Reading a minibinder interface on an Lcl C-terminal domain-containing protein

A tyrosine in a loop marks this site on the target, an Lcl C-terminal domain-containing protein from Pseudoalteromonadaceae. The site also takes in neighboring loops, a short strand and a largely hydrophobic N-terminal helix. Nothing here comes from an assay: all structures and effects on binding are a model's predictions.

Target sequence: MKTRILFSLAVFSASFQLAAAQTCYDGADTTTPTTRFTLNDDGTVLDTETGLMWQRCSYGQVYDSDTETCAGSTPSLNWQEALRGAENDTTADYDDWQVPNIKELASILEHSCTEPSINEEVFLGTKLQNYWTNTSGVSTMSSAWVYQFDSGLNSLHAKTSDVYLRLVRYEN

Starting binder: SEEALEAFKEFKKFAEKYEVSDEDIDEAIKILKSADSDEELQKLAKYAAVLLMRKYVAGGNSDLSRLEVAYMLYAIYKEFYAN

Co-folded model of the target and the binder:
Amino acid sequence: MKTRILFSLAVFSASFQLAAAQTCYDGADTTTPTTRFTLNDDGTVLDTETGLMWQRCSYGQVYDSDTETCAGSTPSLNWQEALRGAENDTTADYDDWQVPNIKELASILEHSCTEPSINEEVFLGTKLQNYWTNTSGVSTMSSAWVYQFDSGLNSLHAKTSDVYLRLVRYEN
Amino acid sequence: SEEALEAFKEFKKFAEKYEVSDEDIDEAIKILKSADSDEELQKLAKYAAVLLMRKYVAGGNSDLSRLEVAYMLYAIYKEFYAN
């Protein structure tokens, strides 16, 4: 990258980083319309197309039904901590929460939007960062796949990396 | 401008490396044409960049970030397609 492009890229990037609102393209079909989801008052949401039940908040936050917000901080975790976090989570009195696999996490991407690439009416306070899957790299078992919700791009990250988490379970 | 020509050269390298189709490049430009302000053009350039990268650059192996691709599309559009 030439020096002039790098300087202009830095200015371009800075203008987009502060107070960015979600960007959606009206010409694209919405892939995760709110009508696809049944919002429960216990902080869970049923995706009626996949049969998956998700937590509306990121891991570590607590859903407040009076305000429809997520209270508290969400930690970034390494992969082993994420798996243990799922095992120990009892949100809405369920004990079968799991770290999603790559296909499950991809299913809640909103492809018509960026920053974030998710339906913000359903999935509250989503970080513009990486979220874990439980899918290991085929050729690099020390890495697992993530989705970055600022863009909907996936990548492999070392399992020692600190990444955010959204939990899923199968509706019975 | 010199900056726009450089952005075009870098975008050509990206498109050749990932074998980005002319049809998808045309669609990216069409998205940018729908902008009615420079602010919206910048936002749609970020979206168009993400569209191309979702399809062609899975697994985080790109030398270029989504913002770099967005800037290239923005600069190319302003120089060659605006008006």
């Amino acid at each position: 990258m030439k020096t002039r492009i790098l300087f202009s890229l830095a200015v371009f990037s800075a203008s987009f980083q502060l107070a960015a609102a979600q960007t959606c393209y009206d010409g694209a079909d919405t892939t995760t319309p709110t009508t696809r989801f049944t919002l429960n008052d216990d902080g869970t949401v049923l995706d009626t197309e996949t049969g998956l039940m998700w937590q509306r908040c990121s891991y570590g936050q607590v859903y407040d039904s009076d305000t429809e917000t997520c209270a508290g901080s969400t930690p970034s975790l390494n992969w082993q901590e994420a798996l243990r976090g799922a095992e120990n989570d009892t949100t809405a009195d369920y004990d079968d929460w799991q770290v999603p696999n790559i296909k499950e996490l991809a299913s809640i991407l909103e492809h018509s939007c960026t920053e974030p690439s998710i339906n913000e009416e359903v999935f509250l306070g989503t970080k513009l960062q990486n979220y874990w899957t439980n899918t290991s790299g085929v050729s690099t078992m020390s890495s697992a796949w993530v989705y970055q919700f600022d863009s909907g791009l996936n990548s492999l990250h070392a399992k020692t990396s600190d990444v955010y988490l959204r939990l899923v379970r199968y509706e019975n | 401008s010199e900056e726009a020509l450089e952005a075009f050269k870098e975008f050509k390298k990206f498109a050749e490396k990932y074998e980005v189709s002319d049809e998808d490049i045309d669609e990216a430009i069409k998205i940018l044409k729908s902008a009615d302000s420079d602010e919206e053009l910048q936002k749609l350039a970020k979206y168009a960049a993400v569209l191309l990268m979702r399809k062609y650059v899975a697994g985080g192996n790109s030398d270029l970030s989504r913002l770099e691709v967005a800037y290239m599309l923005y600069a190319i559009y302003k120089e060659f397609y605006a008006n």

The binder has 83 residues and four helices. Helices 1 and 4 meet the target's helix, while helix 3 mainly faces its loops. Each round makes substitutions in the parent sequence, the best binder so far, and is compared with it.

Problem 1. Binder E6, in helix 1, grazes target I5, and M72, in helix 4, has no stable contact. Would E6→Y/M72→Y change predicted binding?

Solution. Yes, it weakens. Y6 packs against target R4 and I5, while Y72 stays off the interface. The added contact does not explain the loss.

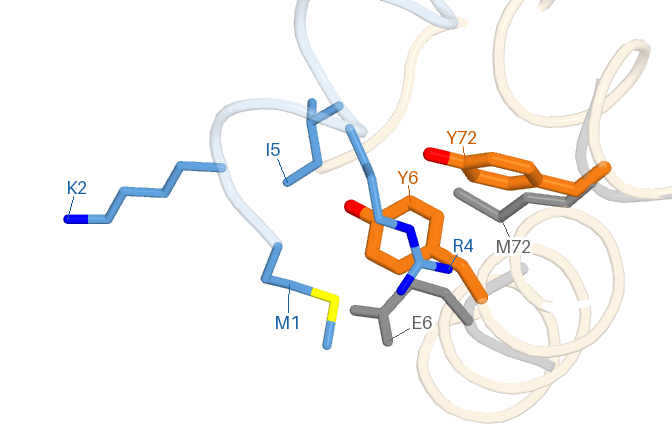
E6→Y/M72→Y near target R4 and I5, with old side chains in gray, new ones in orange and target residues in blue. In every panel, a dashed line is a polar contact in that particular model; the discussion ignores those that don't recur across predictions.

Problem 2. Binder loop residue G60 forms a backbone hydrogen bond with target strand residue N154; terminal N83 makes no lasting contact. Does G60→D/N83→Q enhance predicted binding?

Solution. No, it reduces it sharply, and the model cannot place the binder reliably. Glycine permits backbone angles that aspartate resists, which may matter for this pairing.

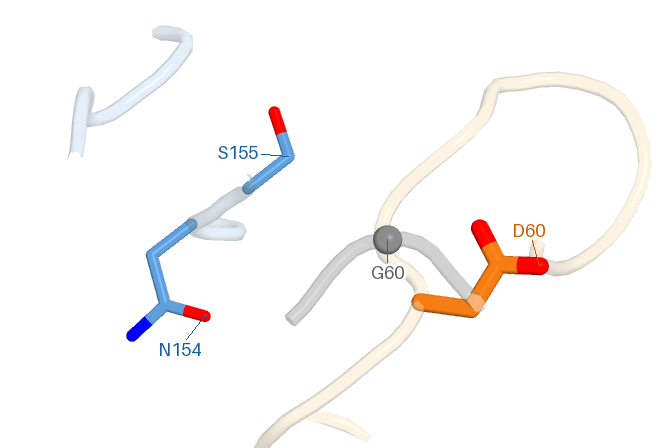
G60→D beside target N154 and S155.

Problem 3. In binder helix 3, Q42 rests on target F12 and F16, K43 brushes T23, and Y47 lies against Y25 and S112 while hydrogen-bonding to the H111 backbone. Binder Y71, in helix 4, covers target L9 and F12. Would Q42→D/K43→E/Y47→F/Y71→E be a step backward?

Solution. Yes, predicted binding worsens greatly, and no dependable complex emerges. Acids facing a hydrophobic helix and the missing Y47 hydroxyl are both plausible causes.

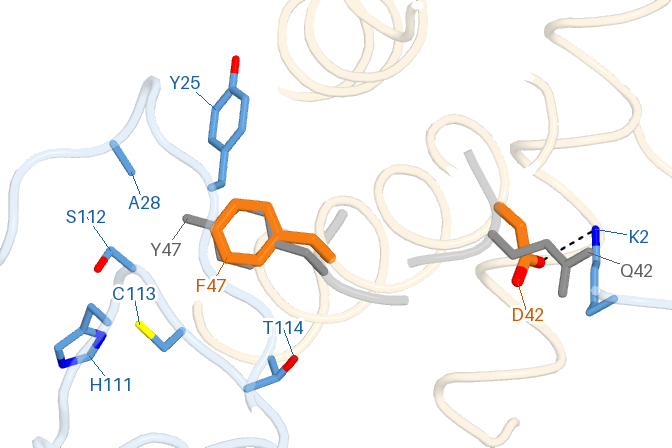
Y47→F and Q42→D, with target Y25, H111 and S112.

Problem 4. Binder V50, in helix 3, touches target T114 and S151, and R66, in helix 4, forms salt bridges with E115 and D150. Would V50→A/R66→Y make the binder hold any differently?

Solution. Yes, it is predicted to bind more strongly, and becomes the parent sequence. A50 keeps the contact with target S151. Y66 hydrogen-bonds to target E115 and packs against it, D150 and S151. A smaller residue at 50 may leave room for the ring, though neither substitution is tested alone.

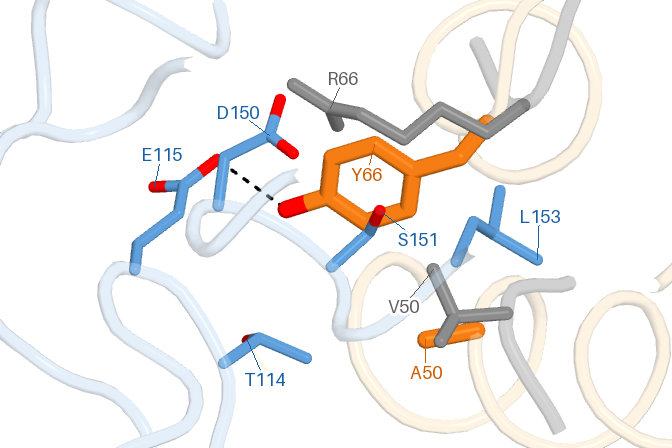
R66→Y and V50→A among target T114, E115, D150 and S151.

Problem 5. Binder Y47 sits against target Y25 and S112, and Y74, in helix 4, against F12 and F16. Does Y47→K/Y74→L enhance binding?

Solution. No, modelled binding falls steeply and the binder's position becomes uncertain. Aromatic packing is probably lost in two places at once.

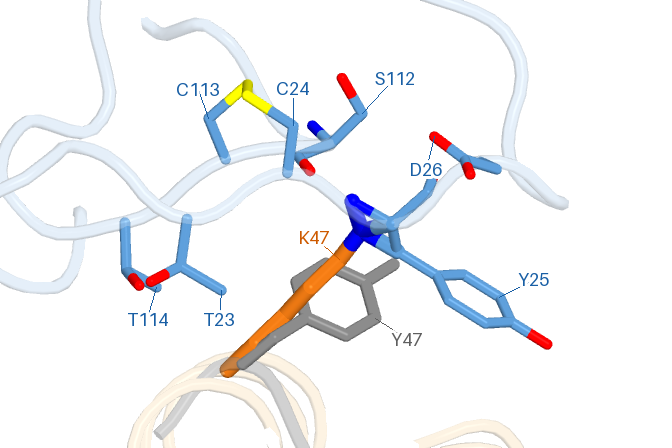
Y47→K near target Y25 and S112.

Problem 6. Binder A50 touches target S151. One helical turn along, R54 hydrogen-bonds to target S117 and the backbones of H111, C113 and S151. Would A50→M/R54→H be a step backward?

Solution. Yes, predicted binding worsens. M50 meets target T114, while H54 bonds only to the S151 and G152 backbones, and several contacts elsewhere rearrange. Histidine likely lacks the reach and multiple donors that let arginine bridge two loops.

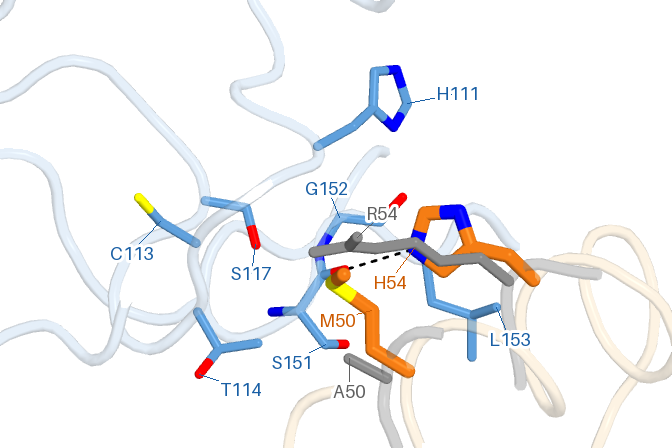
R54→H and A50→M with target H111, C113, T114, S151 and G152.

Problem 7. In binder helix 4, L67 contacts target S13, F16 and Q17, and Y71 contacts L9 and F12. Would L67→S/Y71→I change the strength of binding?

Solution. No, the prediction is essentially unchanged, so the parent sequence stays. S67 loses contact, but I71 reaches target L9, S13 and F16, and binder A75 picks up F12. Hydrophobic coverage seems to be redistributed.

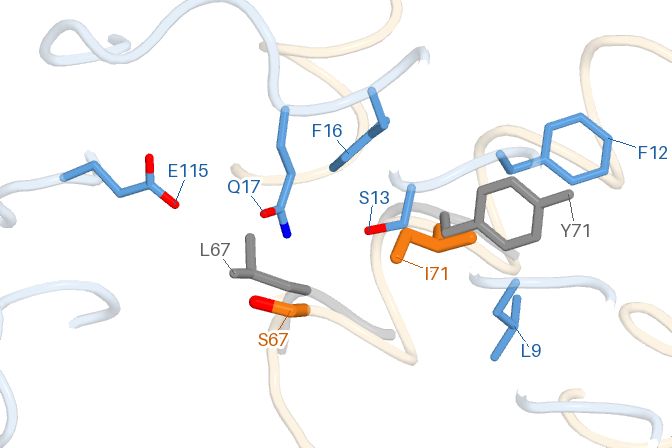
Y71→I and L67→S along target L9, F12, S13 and F16.

Problem 8. Binder E6 now packs against target I5, and loop residue G59 uses its backbone to hydrogen-bond with N154. Does E6→Q/G59→I enhance binding?

Solution. No, computed binding is reduced. Q6 meets target F7, while I59 loses the hydrogen bond and only skims W145. A branched side chain may distort this glycine loop, although Q6 could contribute.

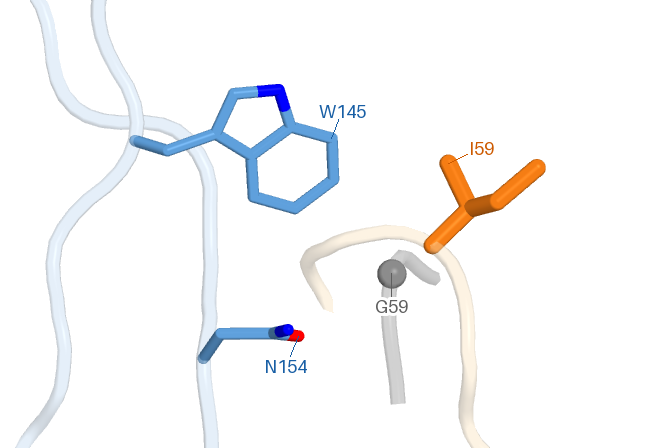
G59→I near target W145 and N154.

Problem 9. Binder L67 lies on target S13, F16 and Q17, and its neighbor E68 on L9. Would L67→Y/E68→A be a step backward?

Solution. No, the prediction is more like standing still. Y67 touches target Q17 and hydrogen-bonds to D150, and A68 just reaches S13. Both positions appear tolerant.

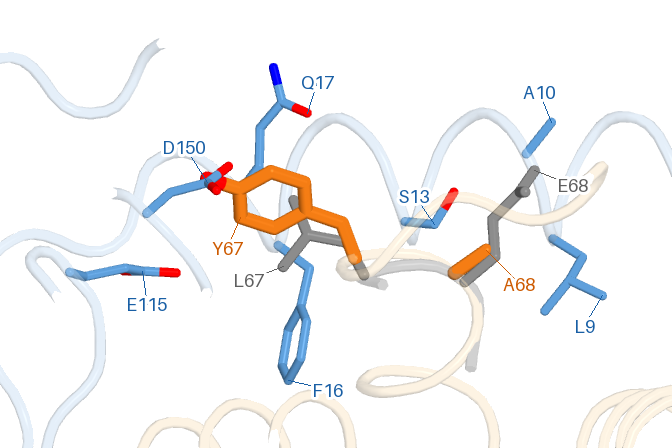
L67→Y/E68→A with target L9, S13, Q17 and D150.

Problem 10. Binder Q42 and A70, from helices 3 and 4, both touch target F16. Would Q42→N/A70→E alter binding?

Solution. Yes, the variant is expected to bind more weakly. Neither new residue holds a contact, and binder Y74 also leaves target F16. Asparagine may be too short, and glutamate is a poor partner for a phenyl ring.

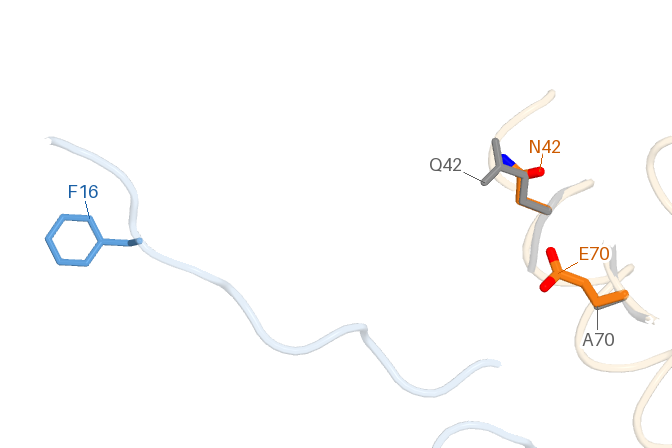
Q42→N/A70→E around target F16.

Problem 11. Binder K46, in helix 3, packs on target F16, hydrogen-bonds to its backbone and forms a salt bridge with E115. Binder E68 touches target L9. Does K46→W/E68→M enhance binding?

Solution. No, predicted binding is about the same. W46 covers target F12 and F16, M68 meets M1 and L9, and helix 1 gains contacts. New packing may offset the lost salt bridge and other lost contacts with F16.

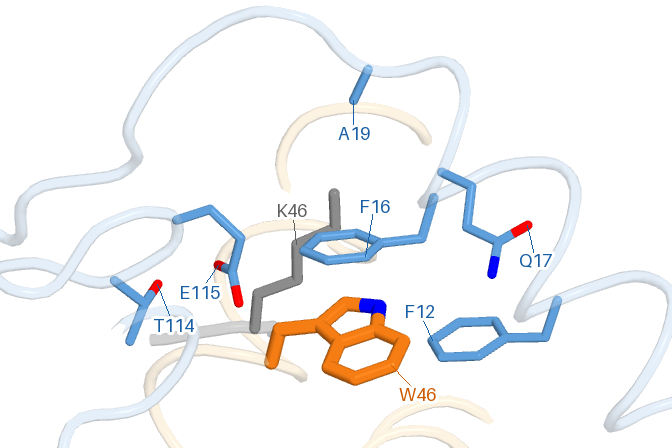
K46→W beside target F12, F16 and E115.

Problem 12. Binder E2, in helix 1, pairs with target R4; Q42 and A70 touch F16; and Y47 rests on Y25 and S112. Would E2→W/Q42→Y/Y47→L/A70→W be a step backward?

Solution. Yes, modelled binding worsens greatly. The binder shifts, and none of the three new aromatics finds a steady partner. L47 contacts target Y25, C113 and T114, but Y66 loses its bond to E115. Bulk near target F16 may force the move, though the causes cannot be separated.

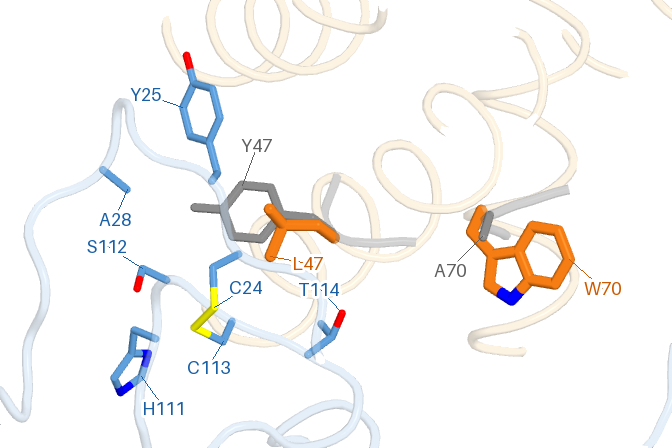
Y47→L and A70→W, with target Y25, C113 and T114.

Problem 13. Binder E40, in helix 3, has no regular partner, and A70 touches target F16. Would E40→K/A70→G leave the binder holding any differently?

Solution. Yes, predicted binding is stronger, and this becomes the parent sequence. K40 lightly touches target C24, G70 grazes F16, and Y47 adds contact with C113. Such faint changes explain little, though less bulk at 70 may let the helices settle.

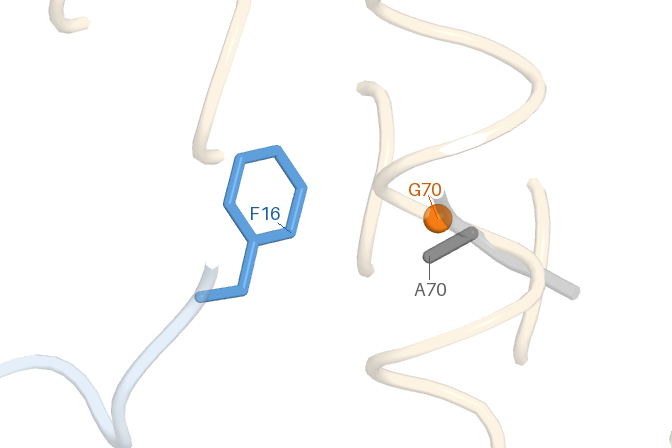
A70→G next to target F16.

Problem 14. Binder K40 grazes target C24, while I25, L51 and F80, in helices 2, 3 and 4, make no sustained contact. Does I25→L/K40→R/L51→Q/F80→Y enhance binding?

Solution. Yes, it enhances predicted binding, and all four carry forward. R40 hydrogen-bonds to the target C24 backbone, Q51 brushes H111, and helix 1 gains contacts; L25 and Y80 stay off the interface. Arginine's new bond is a plausible contributor but is not isolated.

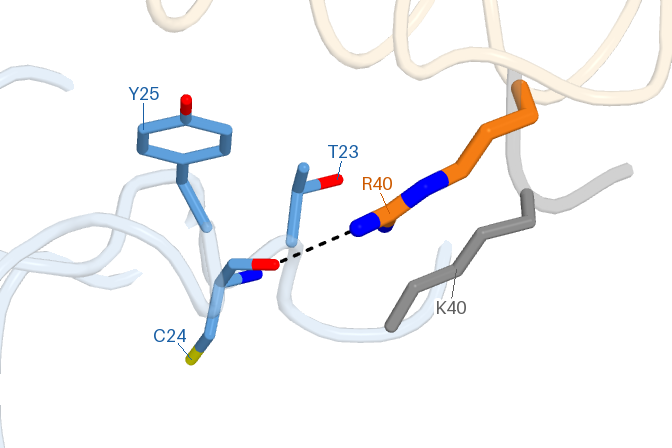
K40→R beside target T23, C24 and Y25.

Problem 15. Binder R40 bonds to the target C24 backbone, and K46 spans F16 and E115. Would R40→S/K46→I be a step backward?

Solution. Yes, computed binding worsens. S40 loses contact, and I46 packs on target F12 and F16 without a salt bridge. Since the W46 variant tolerates losing that bridge, the missing R40 bond or isoleucine's smaller surface may be responsible.

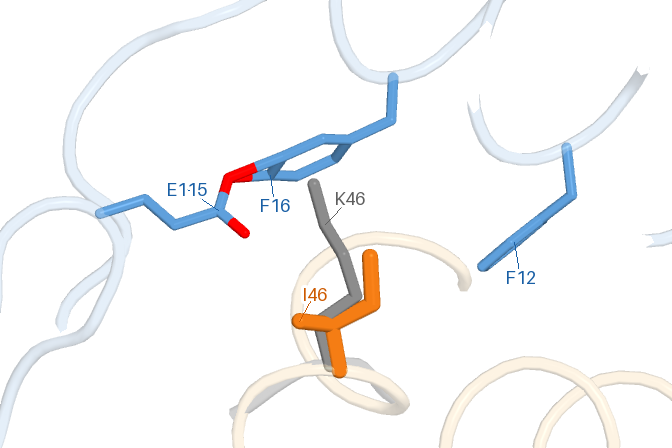
K46→I near target F12, F16 and E115.

Problem 16. Binder L67 now only skims target F12, S13, F16 and E115, while E68 contacts L9. Would L67→M/E68→S affect binding?

Solution. No, it is predicted to bind essentially no differently, and the parent sequence stands. M67 grazes target E115, S68 has no partner, and helix 1 loses its links to R4 and S8. These contacts seem to contribute little.

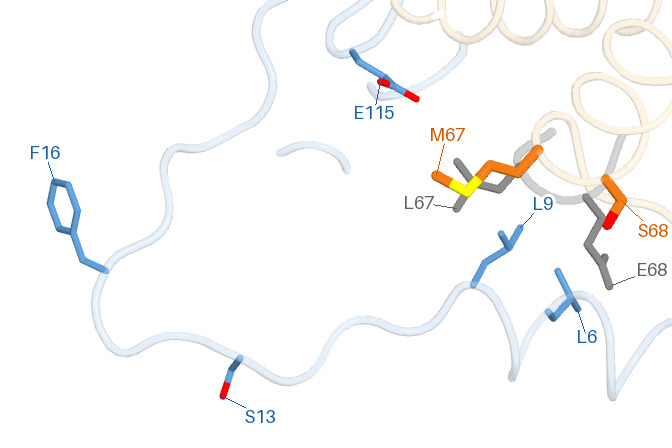
L67→M/E68→S with target L9, S13, F16 and E115.

Problem 17. Binder E10, in helix 1, touches target I5, and K46 meets F16 and E115. Binder Y47 lies against target Y25 and H111 through T114, while R54 bonds to H111, C113, S117 and S151. Does E10→M/K46→E/Y47→R/R54→K enhance binding?

Solution. No, predicted binding drops severely, with no trustworthy placement. E46 could repel target E115, R47 lacks the aromatic ring, and K54 offers fewer hydrogen bonds; any of these might matter.

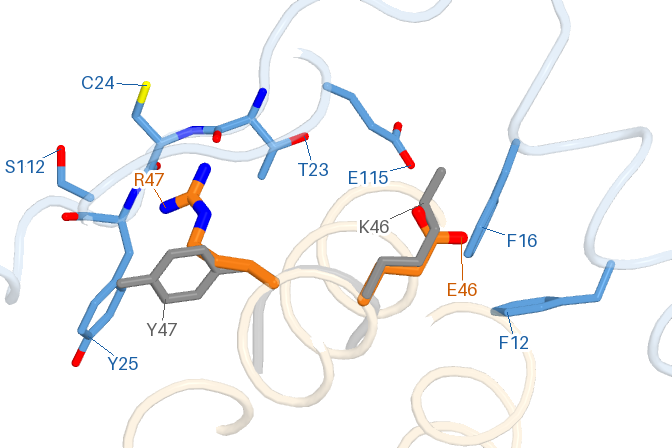
Y47→R and K46→E laid onto the parent sequence's pose, near target F16, Y25, S112 and E115.

The best design comes from round 14 and carries I25→L/E40→R/V50→A/L51→Q/R66→Y/A70→G/F80→Y. It is predicted to bind far better than the starting binder, with a confidently modelled interface.

Final binder: SEEALEAFKEFKKFAEKYEVSDEDLDEAIKILKSADSDERLQKLAKYAAAQLMRKYVAGGNSDLSYLEVGYMLYAIYKEYYAN

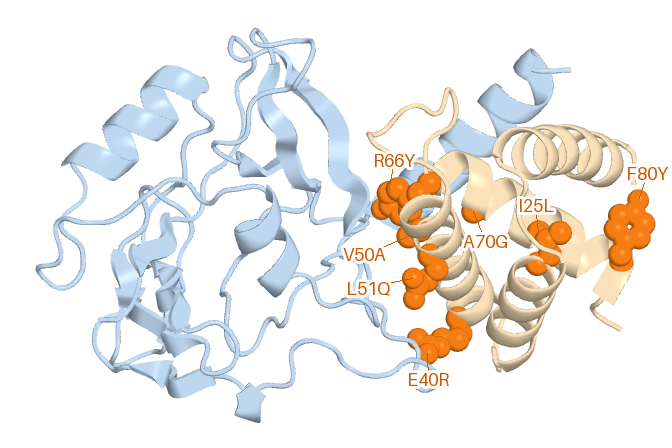
The final complex, with the target in pale blue, the binder in pale orange and side chains that differ from the start as orange spheres.

Because substitutions always come in groups, preferences at single positions are inferences. Against the target's loops, the predictions favor keeping binder Y47 on target Y25 and H111 through T114, and binder R54 bridging the H111, C113 and S151 backbones. Every variant replacing either fares worse, as do those replacing binder G59 or G60 beside target N154. They also favor small A50 together with Y66 near target E115, D150 and S151, and a long basic residue at 40, where arginine reaches the C24 backbone.

Along the target's helix, the predictions favor hydrophobic cover of L9 and F12 from binder positions 71 and 74, with Q42, lysine or tryptophan at 46, and a very small residue at 70 around target F16. Binder positions 67 and 68 accept varied side chains. The changes to avoid are acids facing target F12, F16 or E115, bulk at binder positions 50 and 70, and side chains added to the glycine loop.